A binder for this site on ureidoglycolate hydrolase from Alcaligenaceae has to cover greasy side chains while satisfying the polar groups among them. The target presents leucine, isoleucine and histidine on a helix, with phenylalanines, a lysine and backbone groups on nearby strands and loops. Burying nonpolar surface is generally favorable, but a polar group that loses its water needs a new partner.

The target sequence is: MDAISAKQIVLPCQTADDASFAPYGRIVRRPENTAASLASGAVESWRLPFESGSAPEIMFNRYHDKGRNFSVMERHLQVTQCFFPLGGVPYIMVVGLDSGDQSITPQDVKAFYIEGNHGVLLWKNVWHSLARFPVGADYIDLAFITDRDTQSEIEGHLAGGAKPQQTDFIDFQKTHQTDFLVSDPDFTTR

The starting design, a 66-residue minibinder, is: MTEEEMYAKLVEFAIEQGEVLAIYIDVPPEPEDVPFFARLFAKKHGIDIDEIDLDELKRRYEEAVS

Every structure and outcome described here reflects how a structure prediction model sees the interface, and none comes from a laboratory measurement.

At the start, the binder's first helix lies against the target's helix. Binder residues Phe13, Val20 and Leu21 cover the target's His157, Leu158 and Ala159, while binder Gln17 hydrogen bonds to the backbone there. Binder Tyr24 touches the target's Ile154, His157, Leu158, Pro164 and Phe169, and hydrogen bonds to His157. In the following loop, binder Glu30 forms a salt bridge with target Lys66. All edits are to the binder, and each round begins from the running best.

Round 1 changes valine 20 to asparagine and tyrosine 24 to methionine. Predicted affinity falls, and the model cannot place the binder with confidence. Asparagine puts a polar amide where valine covered the target's His157 and Leu158, while methionine lacks tyrosine's ring and hydroxyl. Either could be responsible. The starting design remains the running best.

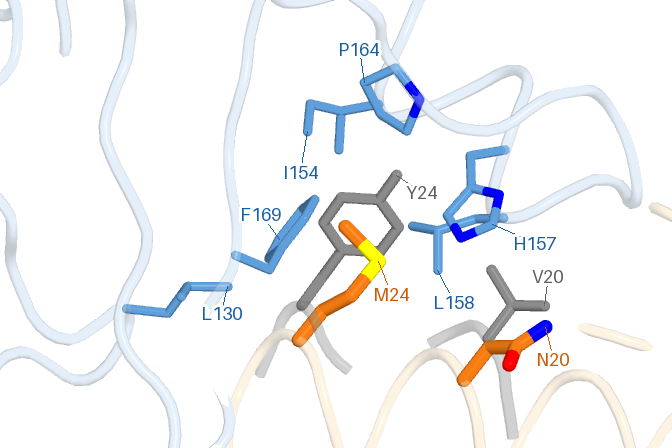
Tyrosine 24 to methionine and valine 20 to asparagine near target His157, Leu158 and Phe169, with old side chains gray, new ones orange and target residues blue. Here and below, any dashes link polar atoms that lie close in one sampled model; the description keeps to bonds found in a majority of the models.

Round 2 changes isoleucine 23 to methionine, aspartate 26 to asparagine and aspartate 50 to serine. Together these are predicted to be helpful. Met23, on the first helix, rests against target Phe169 as isoleucine did. In the loop, Asn26 keeps aspartate's contacts with the target's Phe70, Ser71 and Val72 and adds a hydrogen bond to Ser129. An amide can donate as well as accept hydrogen bonds, which may suit this polar spot, though the round does not isolate it. Position 50 has no lasting target contact in either form. All three edits enter the running best.

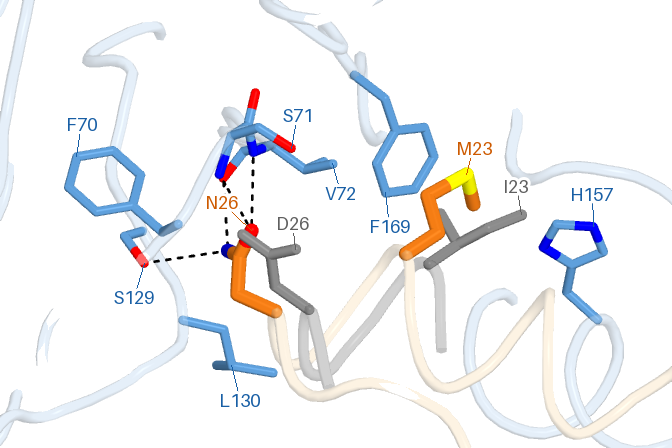
Aspartate 26 to asparagine and isoleucine 23 to methionine, with target Phe70, Ser71, Val72, Ser129 and Phe169.

In round 3, the edits are tyrosine 24 to isoleucine, valine 27 to isoleucine, glutamate 30 to proline and leucine 40 to asparagine. Predicted affinity decreases sharply, with no reliable binding geometry. Ile24 cannot hydrogen bond to target His157, and Pro30 cannot pair with target Lys66, which Val27 also touched. On the second helix, Asn40 makes a contact with target Leu158 polar. The loss may have several sources, and the edits are dropped.

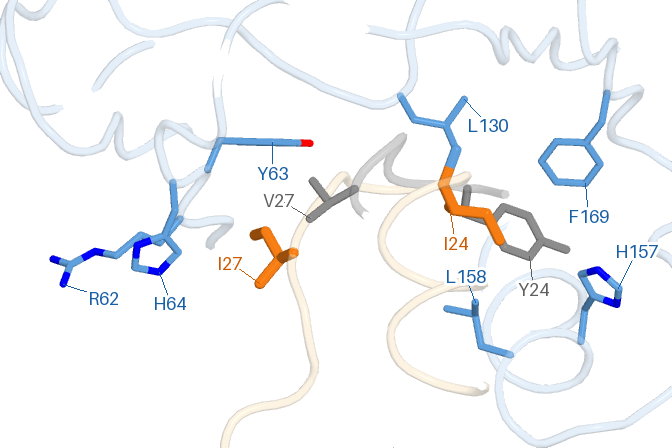
Tyrosine 24 to isoleucine and valine 27 to isoleucine, with target His64, Leu130, His157, Leu158 and Phe169.

Round 4 combines glutamine 17 to lysine, valine 27 to alanine, glutamate 30 to proline and phenylalanine 37 to glutamine. Predicted affinity falls steeply, and the binder's position is uncertain. Lysine is a longer, charged substitute for the amide that bonded to the target backbone at His157 and Leu158, and proline again removes the salt bridge. Val27 leaned on target Lys66, while Phe37 only grazed target Leu158. No single edit can be blamed, and none is kept.

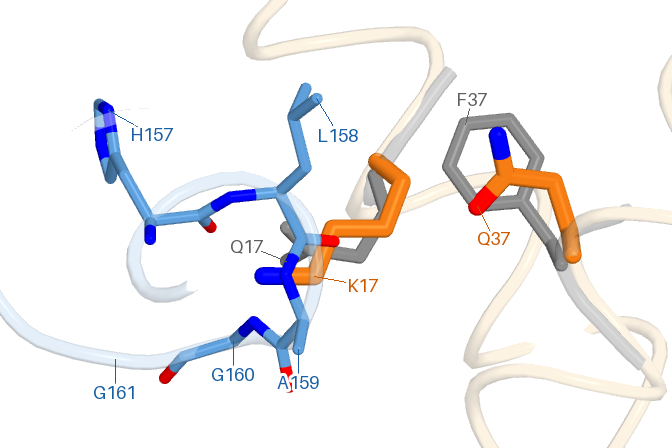
Glutamine 17 to lysine and phenylalanine 37 to glutamine, overlaid on the earlier design's pose beside target His157, Leu158 and Ala159.

Round 5 takes isoleucine 25 to methionine, asparagine 26 to valine and lysine 44 to isoleucine. The set is predicted to be harmful and yields no trustworthy complex. Ile25 lay against target Leu130, and methionine at least stays nonpolar. The other edits remove polar side chains: Asn26 bonded to the target's Ser71, Val72 and Ser129, and Lys44 to the backbone of its Ala159. Lost hydrogen bonds are a plausible cause. The running best stands.

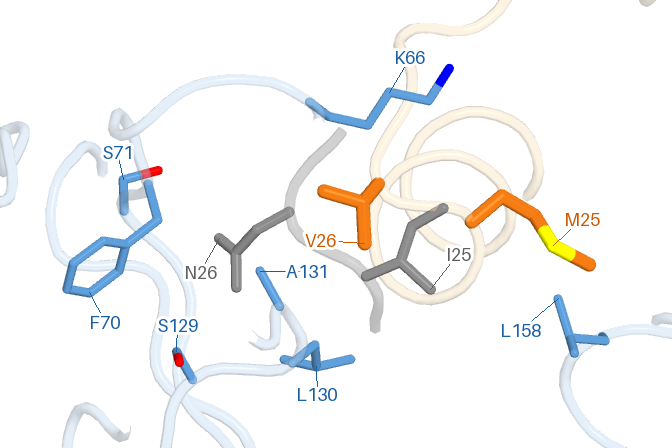
Asparagine 26 to valine and isoleucine 25 to methionine, with target Phe70, Ser71, Ser129 and Leu130.

Round 6 edits the second helix, changing leucine 40 to phenylalanine and lysine 44 to alanine. Predicted affinity decreases. Phe40 touches target Ala159 where leucine touched Leu158, and Ala44 gives up the hydrogen bond to the Ala159 backbone. Binder Tyr24 gains a contact with target Leu130, but this apparently does not make up for the shifted packing, the missing bond, or both. The variant is set aside.

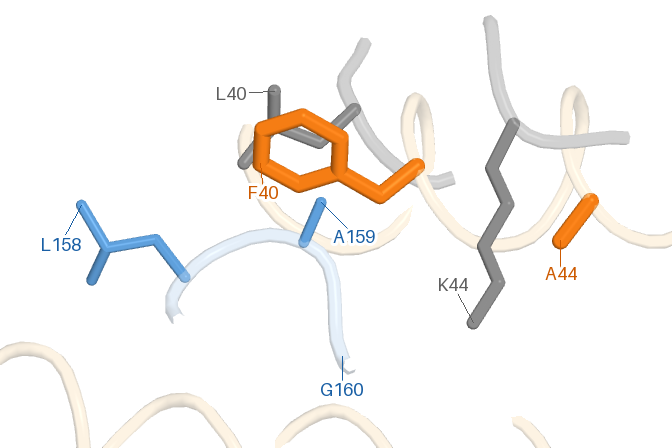
Leucine 40 to phenylalanine and lysine 44 to alanine, beside target Leu158, Ala159 and Gly160.

Round 7 changes glutamine 17 to glycine, valine 20 to asparagine and tyrosine 24 to aspartate. A large fall in predicted affinity follows, and the model finds no dependable placement. All three positions faced the target's His157 and Leu158. Glycine has no side chain to bond with, and aspartate brings a charge to a largely nonpolar patch, where shedding water would probably be costly. The edits are discarded.

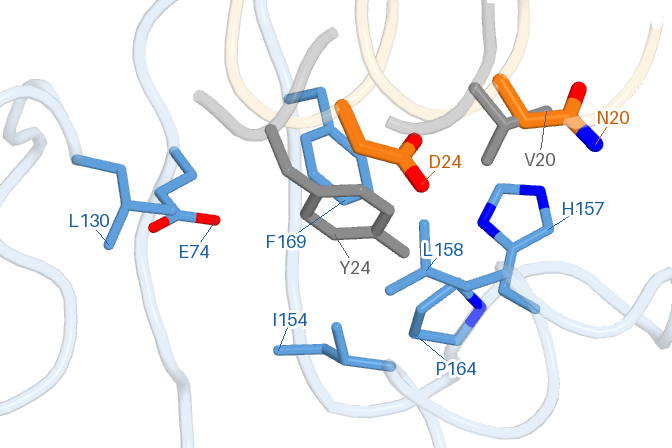
Tyrosine 24 to aspartate and valine 20 to asparagine, superimposed on the earlier design's pose near target Ile154, His157, Leu158 and Phe169.

Round 8 pairs leucine 21 to glycine with phenylalanine 37 to leucine. This is predicted to be very harmful, leaving the complex poorly defined. Leu21 packed against target Leu158, which Phe37 merely brushed. Glycine both removes that packing and tends to destabilize a helix, so it is the likelier cause. Neither edit is retained.

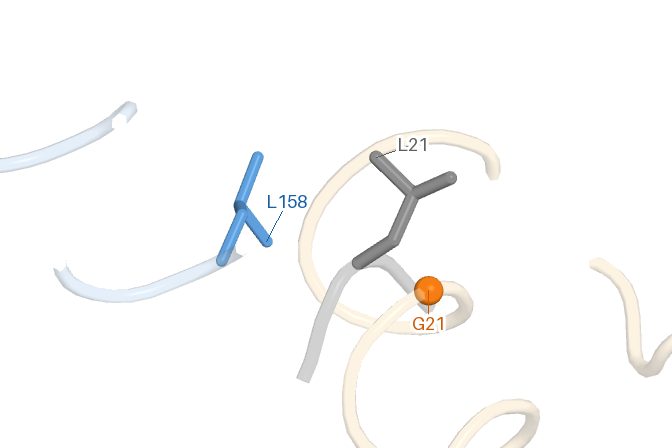
Leucine 21 to glycine, beside target Leu158.

In round 9, the edits are glutamine 17 to glycine, methionine 23 to glycine, tyrosine 24 to aspartate and isoleucine 25 to proline. Predicted affinity falls heavily, with no credible pose. The original side chains reached the target's helix, Phe169 and Leu130. Besides removing them, the edits put glycines and a proline into the first helix, which may disturb the binder's own fold. The running best is unchanged.

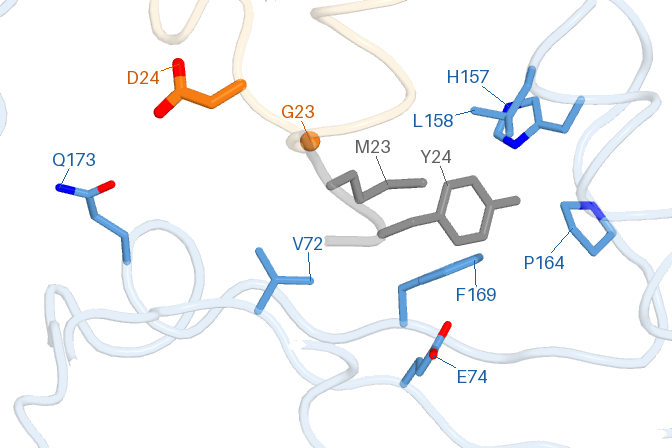
Tyrosine 24 to aspartate and methionine 23 to glycine, placed on the earlier design's pose with target Val72, His157, Leu158 and Phe169.

Round 10 changes asparagine 26 to aspartate, valine 27 to serine and leucine 40 to tyrosine. Predicted affinity decreases greatly, and the binder has no settled position. Aspartate at 26 bonded to the target backbone in the starting design, so its return is unlikely to explain everything. Serine offers less nonpolar surface to target Lys66, and tyrosine may be too bulky beside target Leu158. These edits are dropped.

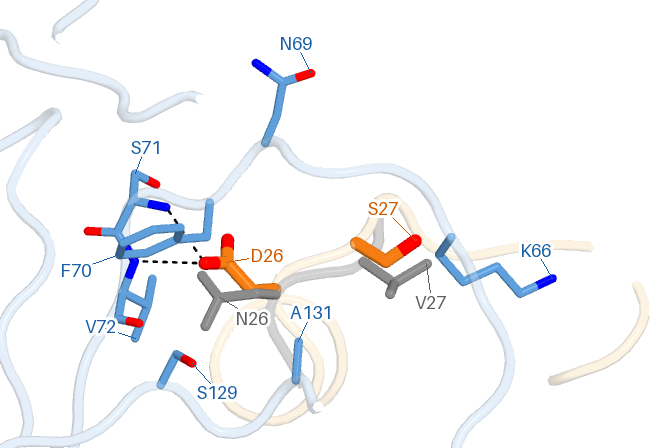
Asparagine 26 to aspartate and valine 27 to serine, with target Lys66, Phe70, Ser71, Val72 and Ser129.

Round 11 combines leucine 10 to alanine, valine 27 to alanine, proline 29 to methionine and glutamate 62 to leucine. Predicted affinity rises. Ala27 still touches target Lys66, so a small side chain appears sufficient there, while the other edited positions make no persistent target contact. Binder Asn26 lets go of target Ser71 and Val72 and bonds to the backbone of Asn69, and binder Tyr24 picks up target Leu130. The loop may have resettled, but the contacts do not clearly explain the gain. This variant becomes the running best.

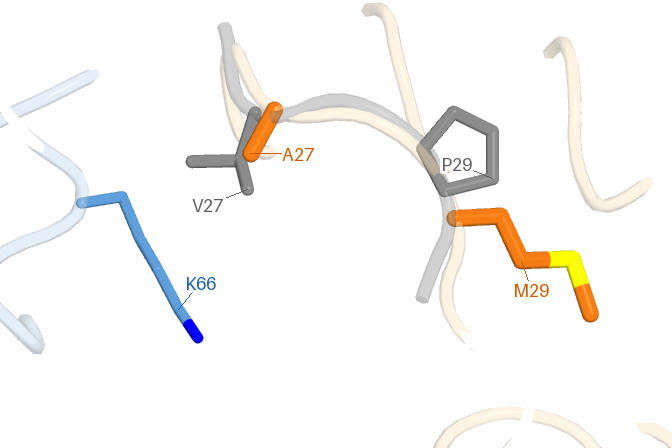
Valine 27 to alanine and proline 29 to methionine, with target Lys66.

Round 12 changes methionine 23 to aspartate and tyrosine 24 to glutamine. The pair is predicted to be strongly harmful, and no confident complex emerges. Both original residues lay against target Phe169, with tyrosine also covering Leu130, Ile154, His157 and Leu158. Glutamine can hydrogen bond, but neither replacement offers much nonpolar surface, which probably matters here. Both are rejected.

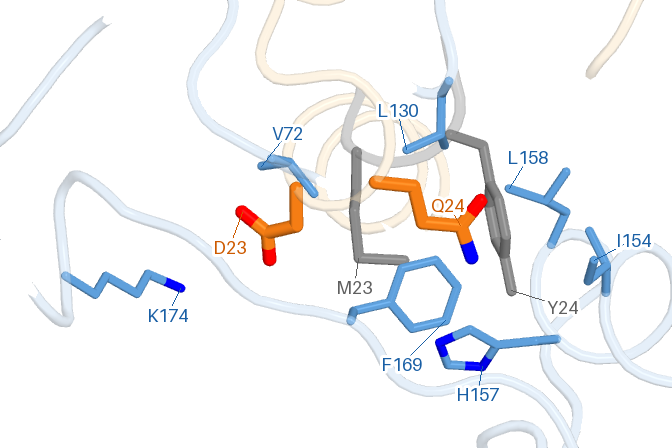
Tyrosine 24 to glutamine and methionine 23 to aspartate, with target Ile154, His157, Leu158 and Phe169.

Round 13 changes proline 35 to alanine and phenylalanine 37 to leucine. Predicted affinity increases substantially. Neither new residue, both on the second helix, holds a contact with the target, and the faint touch of Phe37 on target Leu158 disappears. Elsewhere, binder Met23 gains target Val72 and binder Leu40 packs against target Leu158, while Tyr24 loses target Leu130. The benefit seems indirect, perhaps through better seating of the helices. Leu37 also appeared in round 8, which adds to the suspicion that glycine caused that loss. Both edits join the running best.

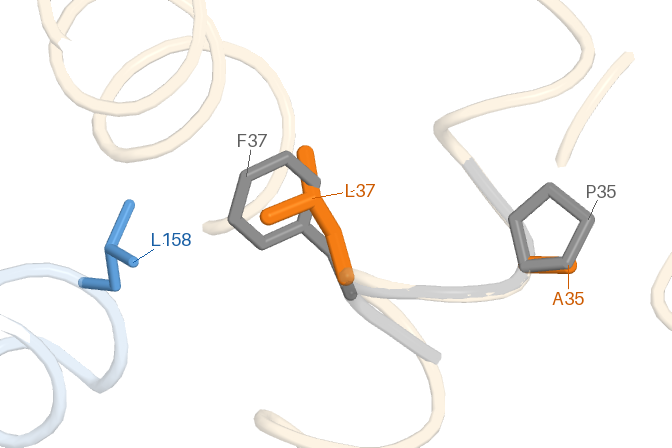
Phenylalanine 37 to leucine and proline 35 to alanine, with target Leu158.

Round 14 takes valine 20 to isoleucine, methionine 23 to asparagine, alanine 27 to proline and glutamate 30 to methionine. Predicted affinity falls sharply, and the binder cannot be placed reliably. Isoleucine is a modest enlargement beside target His157 and Leu158, but Asn23 is short and polar where methionine covered target Val72 and Phe169. Near target Lys66, proline constrains the loop and Met30 cannot form the salt bridge. Any of these may contribute, and none is kept.

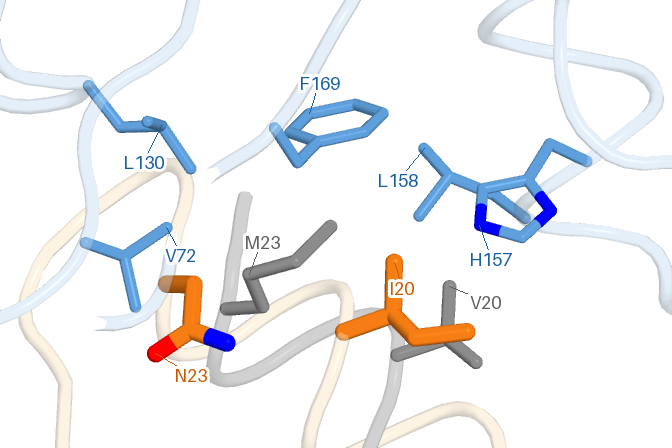
Methionine 23 to asparagine and valine 20 to isoleucine, with target Val72, His157, Leu158 and Phe169.

Round 15 changes glutamine 17 to glutamate, valine 20 to glycine, asparagine 26 to lysine and leucine 40 to methionine. Predicted affinity decreases markedly, again without a dependable pose. Unlike glutamine, charged glutamate cannot donate a hydrogen bond to the target backbone. Lysine may fit poorly where Asn26 bonded to target Asn69 and touched Phe70 and Ala131. The other edits remove or reshape packing around target Leu158. The running best stays.

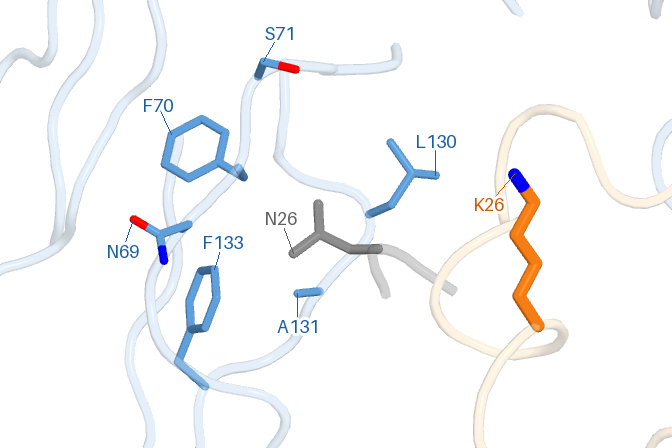
Asparagine 26 to lysine, overlaid on the earlier design's pose with target Asn69, Phe70 and Ala131.

Round 16 combines valine 20 to serine, methionine 23 to tryptophan, tyrosine 24 to leucine and leucine 40 to histidine. The set is predicted to be very harmful, with the binding geometry unresolved. Serine and histidine add polarity where the binder covered target Leu158, tryptophan may crowd target Val72 and Phe169, and Leu24 cannot bond to target His157. The edits are discarded.

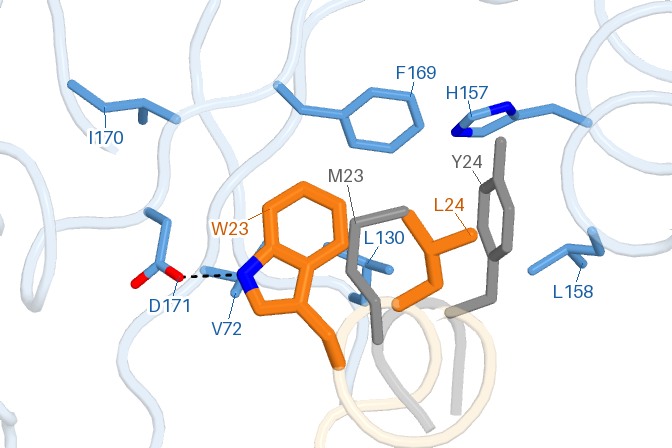
Tyrosine 24 to leucine and methionine 23 to tryptophan, with target Val72, His157, Leu158 and Phe169.

The best design overall comes from round 13 and also carries the edits of rounds 2 and 11. Its interface is modelled with confidence, and its predicted affinity is far above that of the start.

Its sequence is: MTEEEMYAKAVEFAIEQGEVLAMYINAPMEPEDVAFLARLFAKKHGIDISEIDLDELKRRYLEAVS

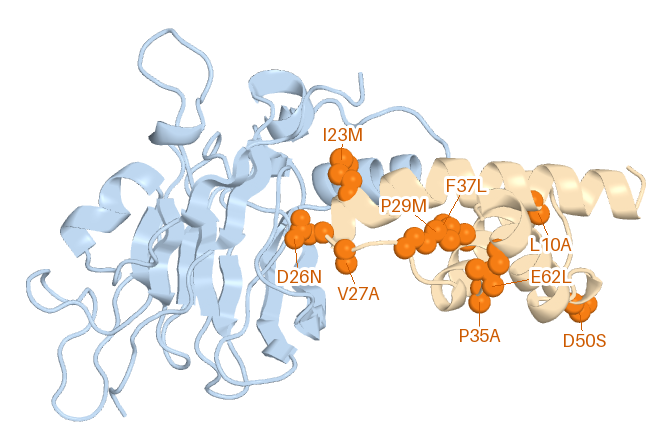
The final complex, with the target pale blue, the binder pale orange and side chains that differ from the start as orange spheres.

The predictions favor a binder that covers the target's His157, Leu158 and Ala159 with nonpolar side chains: Phe13, Val20 and Leu21 on the first helix and Leu40 on the second. They favor tyrosine at binder position 24, which combines broad packing with a hydrogen bond to target His157, and a medium-sized nonpolar residue such as methionine at 23, against target Val72 and Phe169. Around this core, the preferred binder has neutral amides at 17 and 26 to meet the target backbone, a small nonpolar residue at 27, and glutamate at 30 opposite target Lys66. Residues that do not touch the target can matter too, as Ala35 and Leu37 together show.

The predictions disfavor variants with glycine or proline in the first helix's binding face, polar or charged replacements in the nonpolar core, larger rings at 23 or 40, or no salt bridge at 30. Because every round combines edits, these preferences are inferred from groups of changes and are not established for any one position alone.